# A nanobody against aspartyl-tRNA amidotransferase

The starting design is a 122-residue nanobody that lays its CDR2 and CDR3 loops along a helical surface of aspartyl-tRNA amidotransferase. The target sequence may represent a single domain of that protein.

Target: MSLRKQIMDDLKAAMKAGQSDKVSQIRGITAKIKDLDVAARASGAEVADPDIISALRSMIKSRTESAKMYRDGGRPELAENEEGEIATIQSYLPPELSEGTLKAAIEEAVKATGAASMKDMGKVMGVLKERFGADLDPAKASGLVKARLSA

Starting design: DVQLVESGGGLVQPGGSLRLSCAASGFIFSLHKMGWFRQAPGKEREFIGAISSRSGRTFYAVSVKGRFTISRDNSKNTLYLQMNSLRPEDTAVYYCAATTEATLLVSSFDYWGQGTLVTVSS

The predicted pose of the binder on its target:
């Protein structure tokens, strides 16, 4: 089942169950997918599940920043609204790769590429992306690769 | 020092129920979002559900929705997981965890318990 179909089915179920917060949260996701569809038509591409996953990670990052701003500004009720949205969005992402799994894979990739410095960042990231596909969060992985190559 | 101590695990038949508790100390429980995770042998740790620090809002993984209920008692610094309609695939070590971060990733949680084993088998 595609991620797009799962999200649409969940929207229908939330509407049927009268879950207004969940409906609002999922509509934010479907709006983002529609934006991706519009942009993809211009280039002749089709939006696949990895594209949707990448957009969902970006949405989580934005809402994490908003939640921090609301808490720092003494508005914890608004921060919890952002956190509720994050929870819904996160439910569509693949499970997080553990730091241990990533560190081990980074060591293997460094060995395989002969990487020695930050100039080799792209080579290492390429190996990780090939191995894990959409399961890899590029932001988390790049941070760990940077830490390894600058040690 | 921070402690999260899970209890209530054990052997139960399919269709049965179990209630897990997590006793917390060493941090301000009422300011932390609390979560339950589980890990079957050879698998990554899996998010089960969470409960907010302030509003009591709960969030559940699809695999347990409708069967599991999370609650907390801030006066007792205790988190609960009521598990109903248990299935063999629910067999795992169950972990209690605490965070003040916005996300519900394993990496988001600062404090973890040692886990309690739940086995669902006939």
């Amino acid at each position: 089942m595609s991620l797009r179909k799962q999200i649409m089915d969940d929207l229908k179920a939330a509407m049927k169950a009268g879950q207004s917060d969940k409906v609002s949260q999922i509509r934010g996701i479907t709006a983002k997918i529609k934006d991706l569809d519009v942009a993809a038509r211009a280039s002749g591409a089709e939006v696949a599940d990895p594209d949707i996953i990448s957009a969902l990670r970006s949405m989580i990052k934005s809402r994490t920043e908003s939640a921090k701003m609301y808490r720092d500004g003494g508005r914890p009720e608004l921060a919890e609204n952002e956190e509720g949205e994050i929870a819904t969005i996160q439910s569509y992402l693949p499970p997080e790769l553990s730091e241990g799994t990533l560190k081990a894979a980074i060591e293997e990739a460094v060995k395989a590429t002969g990487a020695a410095s930050m100039k080799d960042m792209g080579k290492v990231m390429g190996v990780l992306k090939e191995r894990f596909g959409a399961d890899l969060d590029p932001a988390k992985a790049s941070g760990l690769v940077k830490a390894r190559l600058s040690a | 020092d921070v402690q999260l101590v899970e209890s209530g695990g054990g052997l139960v038949q399919p269709g049965g129920s179990l209630r897990l508790s997590c006793a917390a100390s060493g941090f301000i429980f009422s300011l932390h979002k609390m979560g339950w995770f589980r890990q079957a042998p050879g698998k990554e740790r899996e998010f089960i559900g969470a409960i907010s620090s302030r509003s009591g809002r709960t969030f559940y993984a699809v695999s347990v929705k409708g069967r599991f209920t999370i609650s907390r008692d801030n006066s007792k610094n205790t988190l609960y997981l009521q598990m109903n309609s248990l299935r063999p695939e629910d067999t795992a070590v169950y972990y209690c965890a605490a965070t003040t971060e916005a996300t519900l990733l394993v990496s988001s949680f600062d404090y973890w318990g040692q886990g309690t084993l739940v086995t669902v088998s006939s």

Numbering is sequential along each chain and follows no antibody scheme. All structures and effects on binding are computed rather than measured.

In CDR2, binder residues R54, S55 and R57 gather around target E80, while binder F59 rests on target G84 and A87. CDR3 runs from target T64 and E83 past Q90 to the loop residue E96. Binder K33, in CDR1, forms a salt bridge with target E83.

## 1. L to Y at position 105

Binder L105, in CDR3, lies against target Q90 and E96. With tyrosine there, the predicted interaction benefits, and this variant becomes the running best. Y105 keeps both partners, although binder T103 loses its packing against target I86. The broad ring probably covers the two long polar side chains better than leucine does.

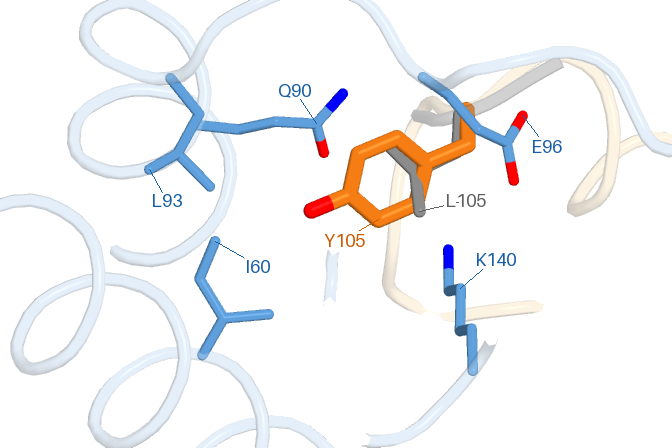
L to Y at position 105, with the old side chain gray, the new one orange, and target residues including Q90 and E96 blue. These views use one predicted model apiece and draw its polar contacts as dashes; the text goes by what most predictions agree on, which may be fewer bonds.

## 2. T to N at position 103

Binder T103, in CDR3, now only grazes target I60, T64, I86 and Q90. On the computed evidence, asparagine is a loss for binding, so threonine stays. The same faint contacts persist and do not explain the difference.

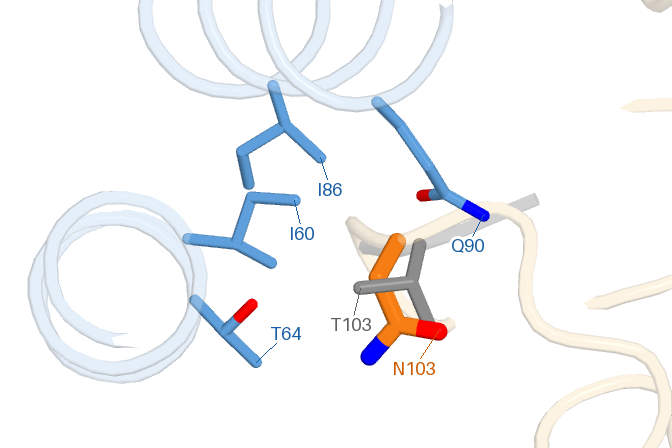
T to N at position 103, beside target I60, T64, I86 and Q90.

## 3. R to L at position 57

Binder R57 hydrogen-bonds to target N81 and the backbone of target E80. Modelling places the leucine variant below the running best. L57 finds no lasting contact, presumably because its shorter, nonpolar side chain cannot replace those bonds.

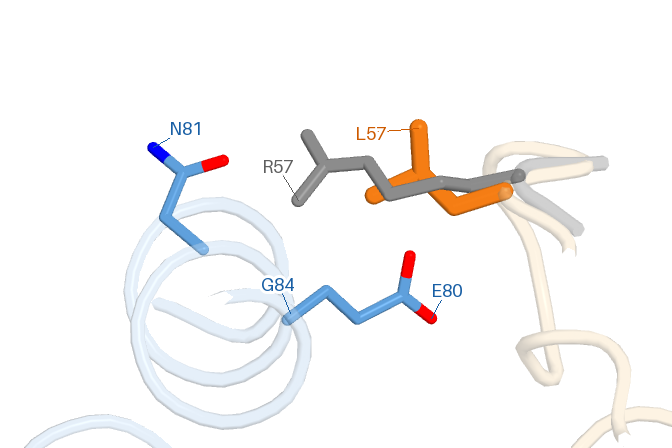
R to L at position 57, with target E80, N81 and G84.

## 4. K to F at position 33

In the running best, binder K33 only brushes target E83. If it becomes phenylalanine, the binder is expected to bind much less strongly. The variant cannot be placed reliably on the target, so its contacts are unknown. Lost charge near an acidic surface could be responsible, as could aromatic bulk disturbing the neighbouring loops.

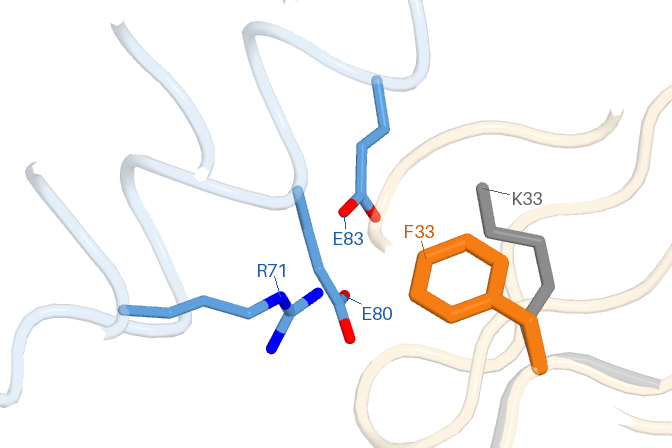
K to F at position 33, laid onto the earlier design's pose, with target R71, E80 and E83.

## 5. R to Y at position 54

Binder R54 leans on target P76 and makes a backbone hydrogen bond to target E80. According to the model, tyrosine likely enhances binding, and it joins Y105 in the running best.

Y54 keeps the backbone bond and spreads across target P76, E77 and E80. Nearby, binder S52 gains packing and a hydrogen bond with E80, while binder S53 loses a hydrogen bond to it. A flat ring seems to suit the surface formed by proline and the glutamates' methylene groups, even at the cost of a positive charge.

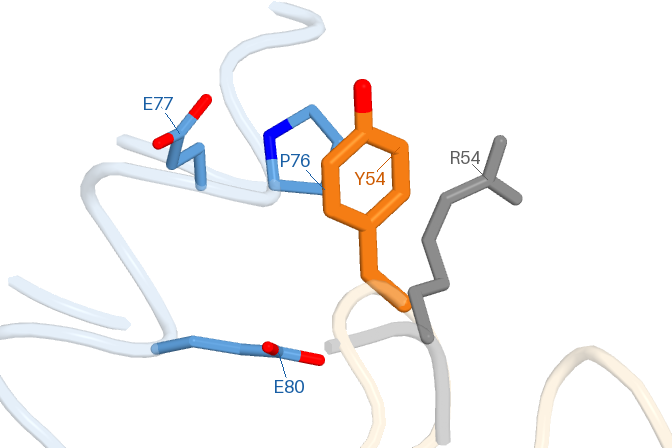
R to Y at position 54, with target P76, E77 and E80.

## 6. T to V at position 103

Binder T103 remains in light contact with target I60, T64, I86 and Q90. With valine in place, the modelled binder appears to underperform the running best. The contacts are again unchanged. Since valine nearly matches threonine in shape, the hydroxyl may matter, perhaps to the loop's conformation.

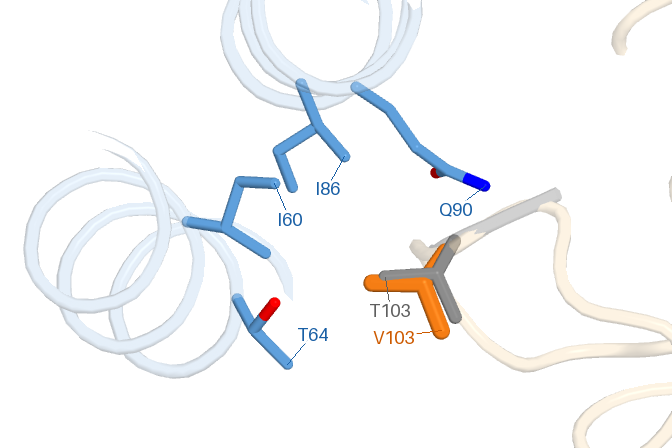
T to V at position 103, among target I60, T64, I86 and Q90.

## 7. Y to V at position 105

Binder Y105 covers target Q90 and E96. The predicted interaction suffers greatly when valine replaces it. V105 retains only E96, and new hydrogen bonds from binder framework residue E44 to target S98 and T101 do not compensate. Valine is probably too short to span both partners.

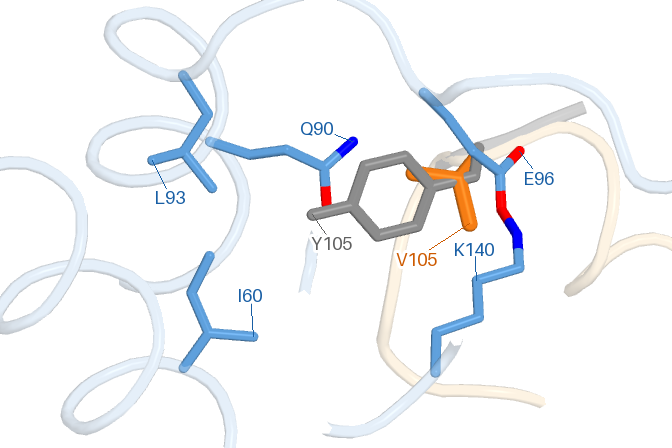
Y to V at position 105, with target Q90, L93 and E96.

## 8. S to G at position 107

Binder S107, in CDR3, hydrogen-bonds to target E96 through both backbone and side chain. Glycine reads as a loss for predicted binding. G107 scarcely reaches E96, although binder E44 gains a bond to target S98. Removing the hydroxyl eliminates one bond, and added flexibility may undo the other.

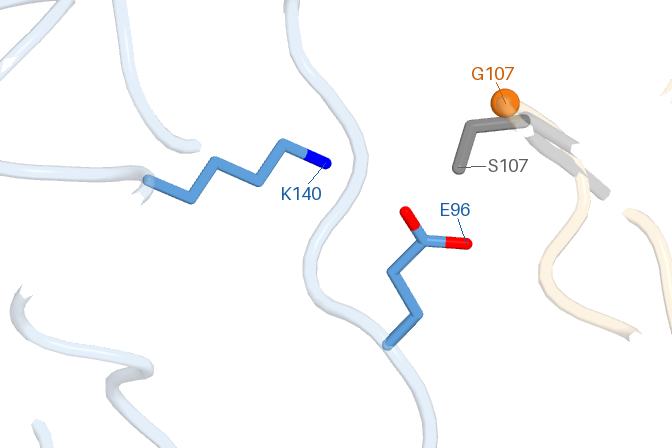
S to G at position 107, near target E96 and K140.

## 9. S to R at position 55

Binder S55 holds target E80 with backbone and side-chain hydrogen bonds. The calculation puts the arginine variant about level with the running best, and serine is retained. R55 keeps the backbone bond, lies against target E77 and bonds to target N81, while binder R57 loses its packing there. The new contacts plausibly offset those surrendered.

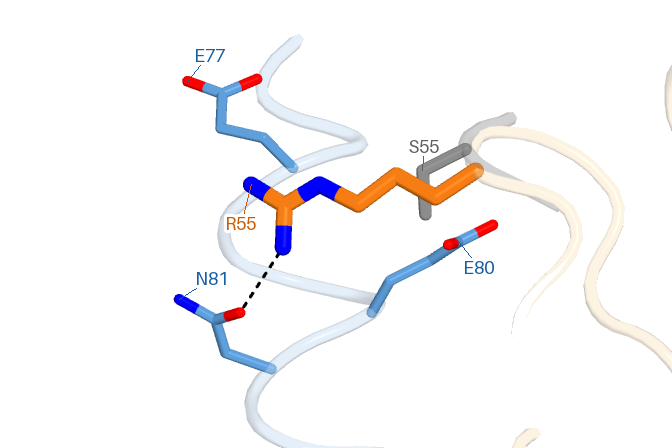
S to R at position 55, with target E77, E80 and N81.

## 10. Y to S at position 54

Binder Y54 covers target P76, E77 and E80. With serine substituted, the binder is predicted to hold the target less strongly. S54 keeps the backbone bond to E80 and adds a side-chain bond, but the ring's packing disappears. Binder S53 exchanges a backbone bond to E80 for a side-chain one, and binder R57 loses packing against target N81. Surface coverage seems worth more here than an extra hydrogen bond.

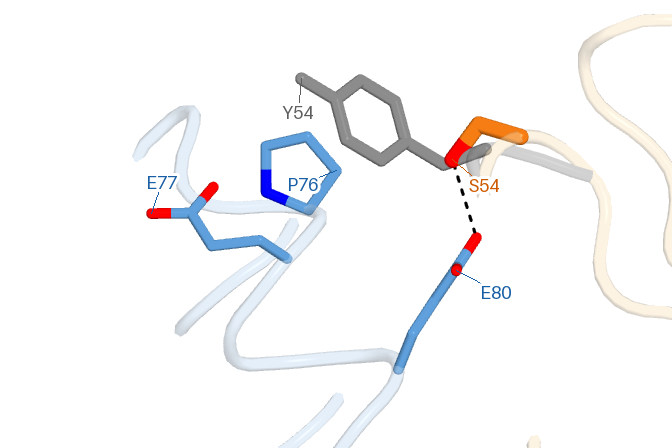
Y to S at position 54, beside target P76, E77 and E80.

## 11. R to Q at position 57

Binder R57 now rests against target N81 and hydrogen-bonds to it. The model indicates that glutamine likely diminishes binding sharply. Q57 bonds to target Q25 instead. Binder S55 loses a bond to target E80, binder S107 loses its backbone bond to target E96, and binder K65 no longer sits near the like charge of target K22. Such scattered changes suggest that the whole nanobody shifts.

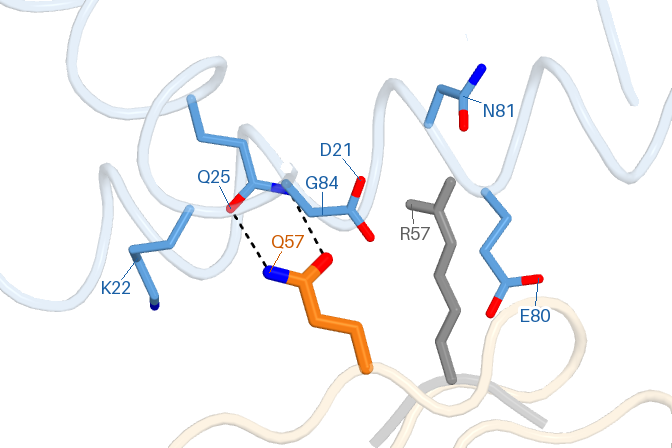
R to Q at position 57, with target K22, Q25, E80 and N81.

## 12. R to K at position 57

Binder R57, with its bond and packing at target N81, next becomes lysine. In the prediction, this binder appears to match the running best, which keeps arginine. K57 preserves the hydrogen bond without the packing. Taken with leucine and glutamine, this suggests that a long, positively charged donor is what suits this acidic neighbourhood.

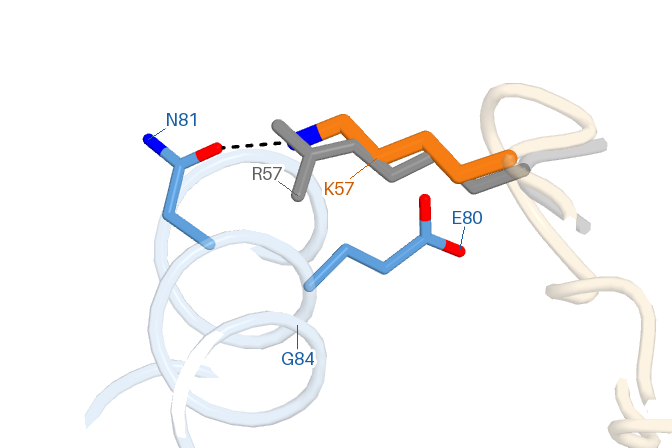
R to K at position 57, near target E80, N81 and G84.

## 13. S to K at position 53

Binder S53, in CDR2, makes a backbone hydrogen bond to target E80. The computed interaction suffers badly with lysine. The bond survives, but K53 comes close to target R71, making charge repulsion the likely cause. Even a largely acidic surface can be locally hostile to a positive charge.

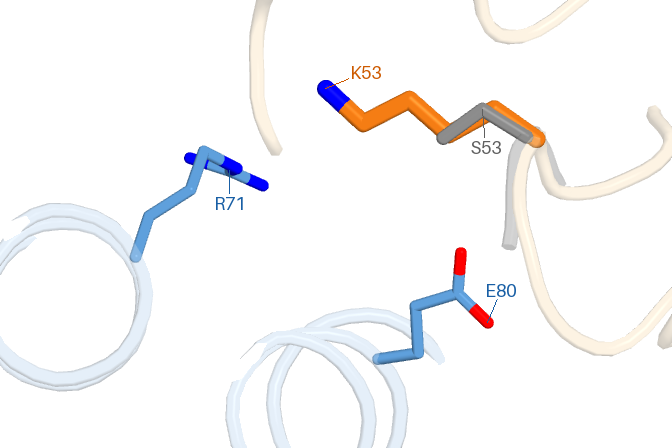
S to K at position 53, with target R71 and E80.

## 14. Y to T at position 105

Binder Y105 spans target Q90 and E96. Judged by the model, threonine is a large loss for binding. T105 touches and hydrogen-bonds to E96 but gives up Q90. As with valine, the short branched side chain apparently lacks the reach.

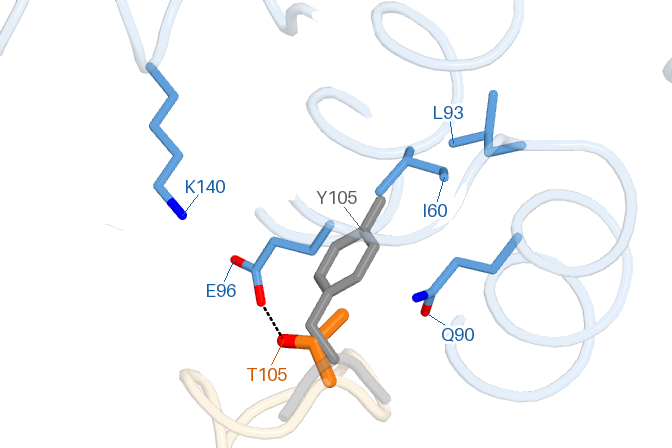
Y to T at position 105, beside target Q90, L93 and E96.

## 15. S to N at position 55

Binder S55 makes two hydrogen bonds to target E80. Modelling ranks asparagine below the running best, so serine stays. N55 keeps both bonds and adds packing against E80, binder S53 gains a bond to E80, and binder R57 loses packing against target N81. Arginine at position 55 costs that same packing without a net penalty, so the contacts leave this result unexplained.

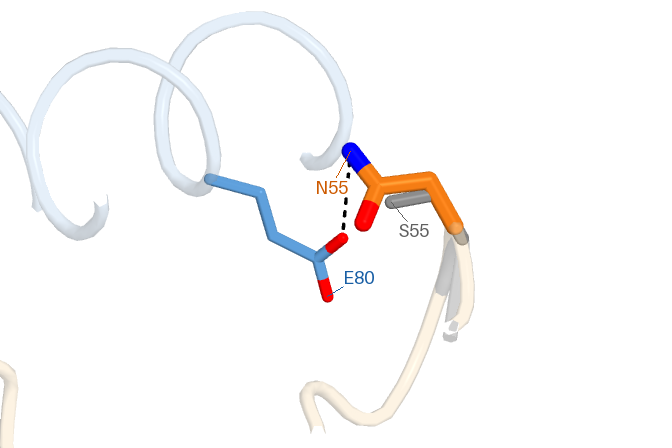
S to N at position 55, with target E80.

## What the target wants from a binder

The overall best design carries two mutations, L to Y at position 105 and R to Y at position 54. It is predicted to bind far better than the start, with a confidently modelled interface.

Final design: DVQLVESGGGLVQPGGSLRLSCAASGFIFSLHKMGWFRQAPGKEREFIGAISSYSGRTFYAVSVKGRFTISRDNSKNTLYLQMNSLRPEDTAVYYCAATTEATLYVSSFDYWGQGTLVTVSS

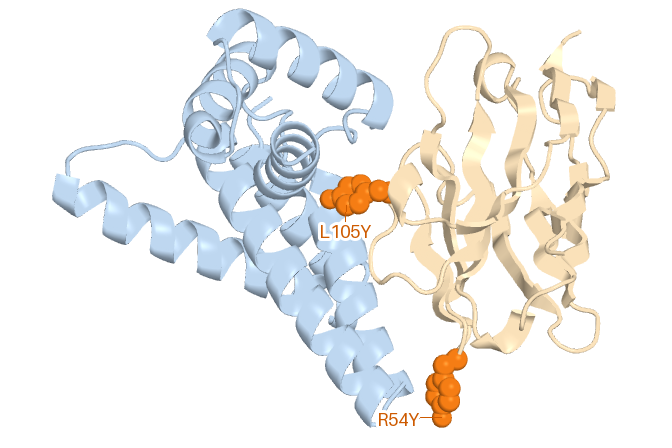
The final complex, with the target pale blue, the binder pale orange, and the mutated side chains Y54 and Y105 as orange spheres.

The predictions favor two anchors, each pairing an aromatic ring with small hydrogen-bonding residues. In CDR2, binder Y54 covers target P76, E77 and E80, while binder S52, S53 and S55 bond to E80. In CDR3, binder Y105 spans target Q90 and E96, while binder S107 bonds twice to E96. Between them, binder F59, A102 and L104 provide packing that these steps do not test.

Elsewhere on the binder, the predictions favor arginine or lysine at position 57 to reach target N81, threonine at 103, and lysine over phenylalanine at 33. They disfavor short replacements for either tyrosine, asparagine at 55, glycine at 107, and a positive charge at 53 beside target R71.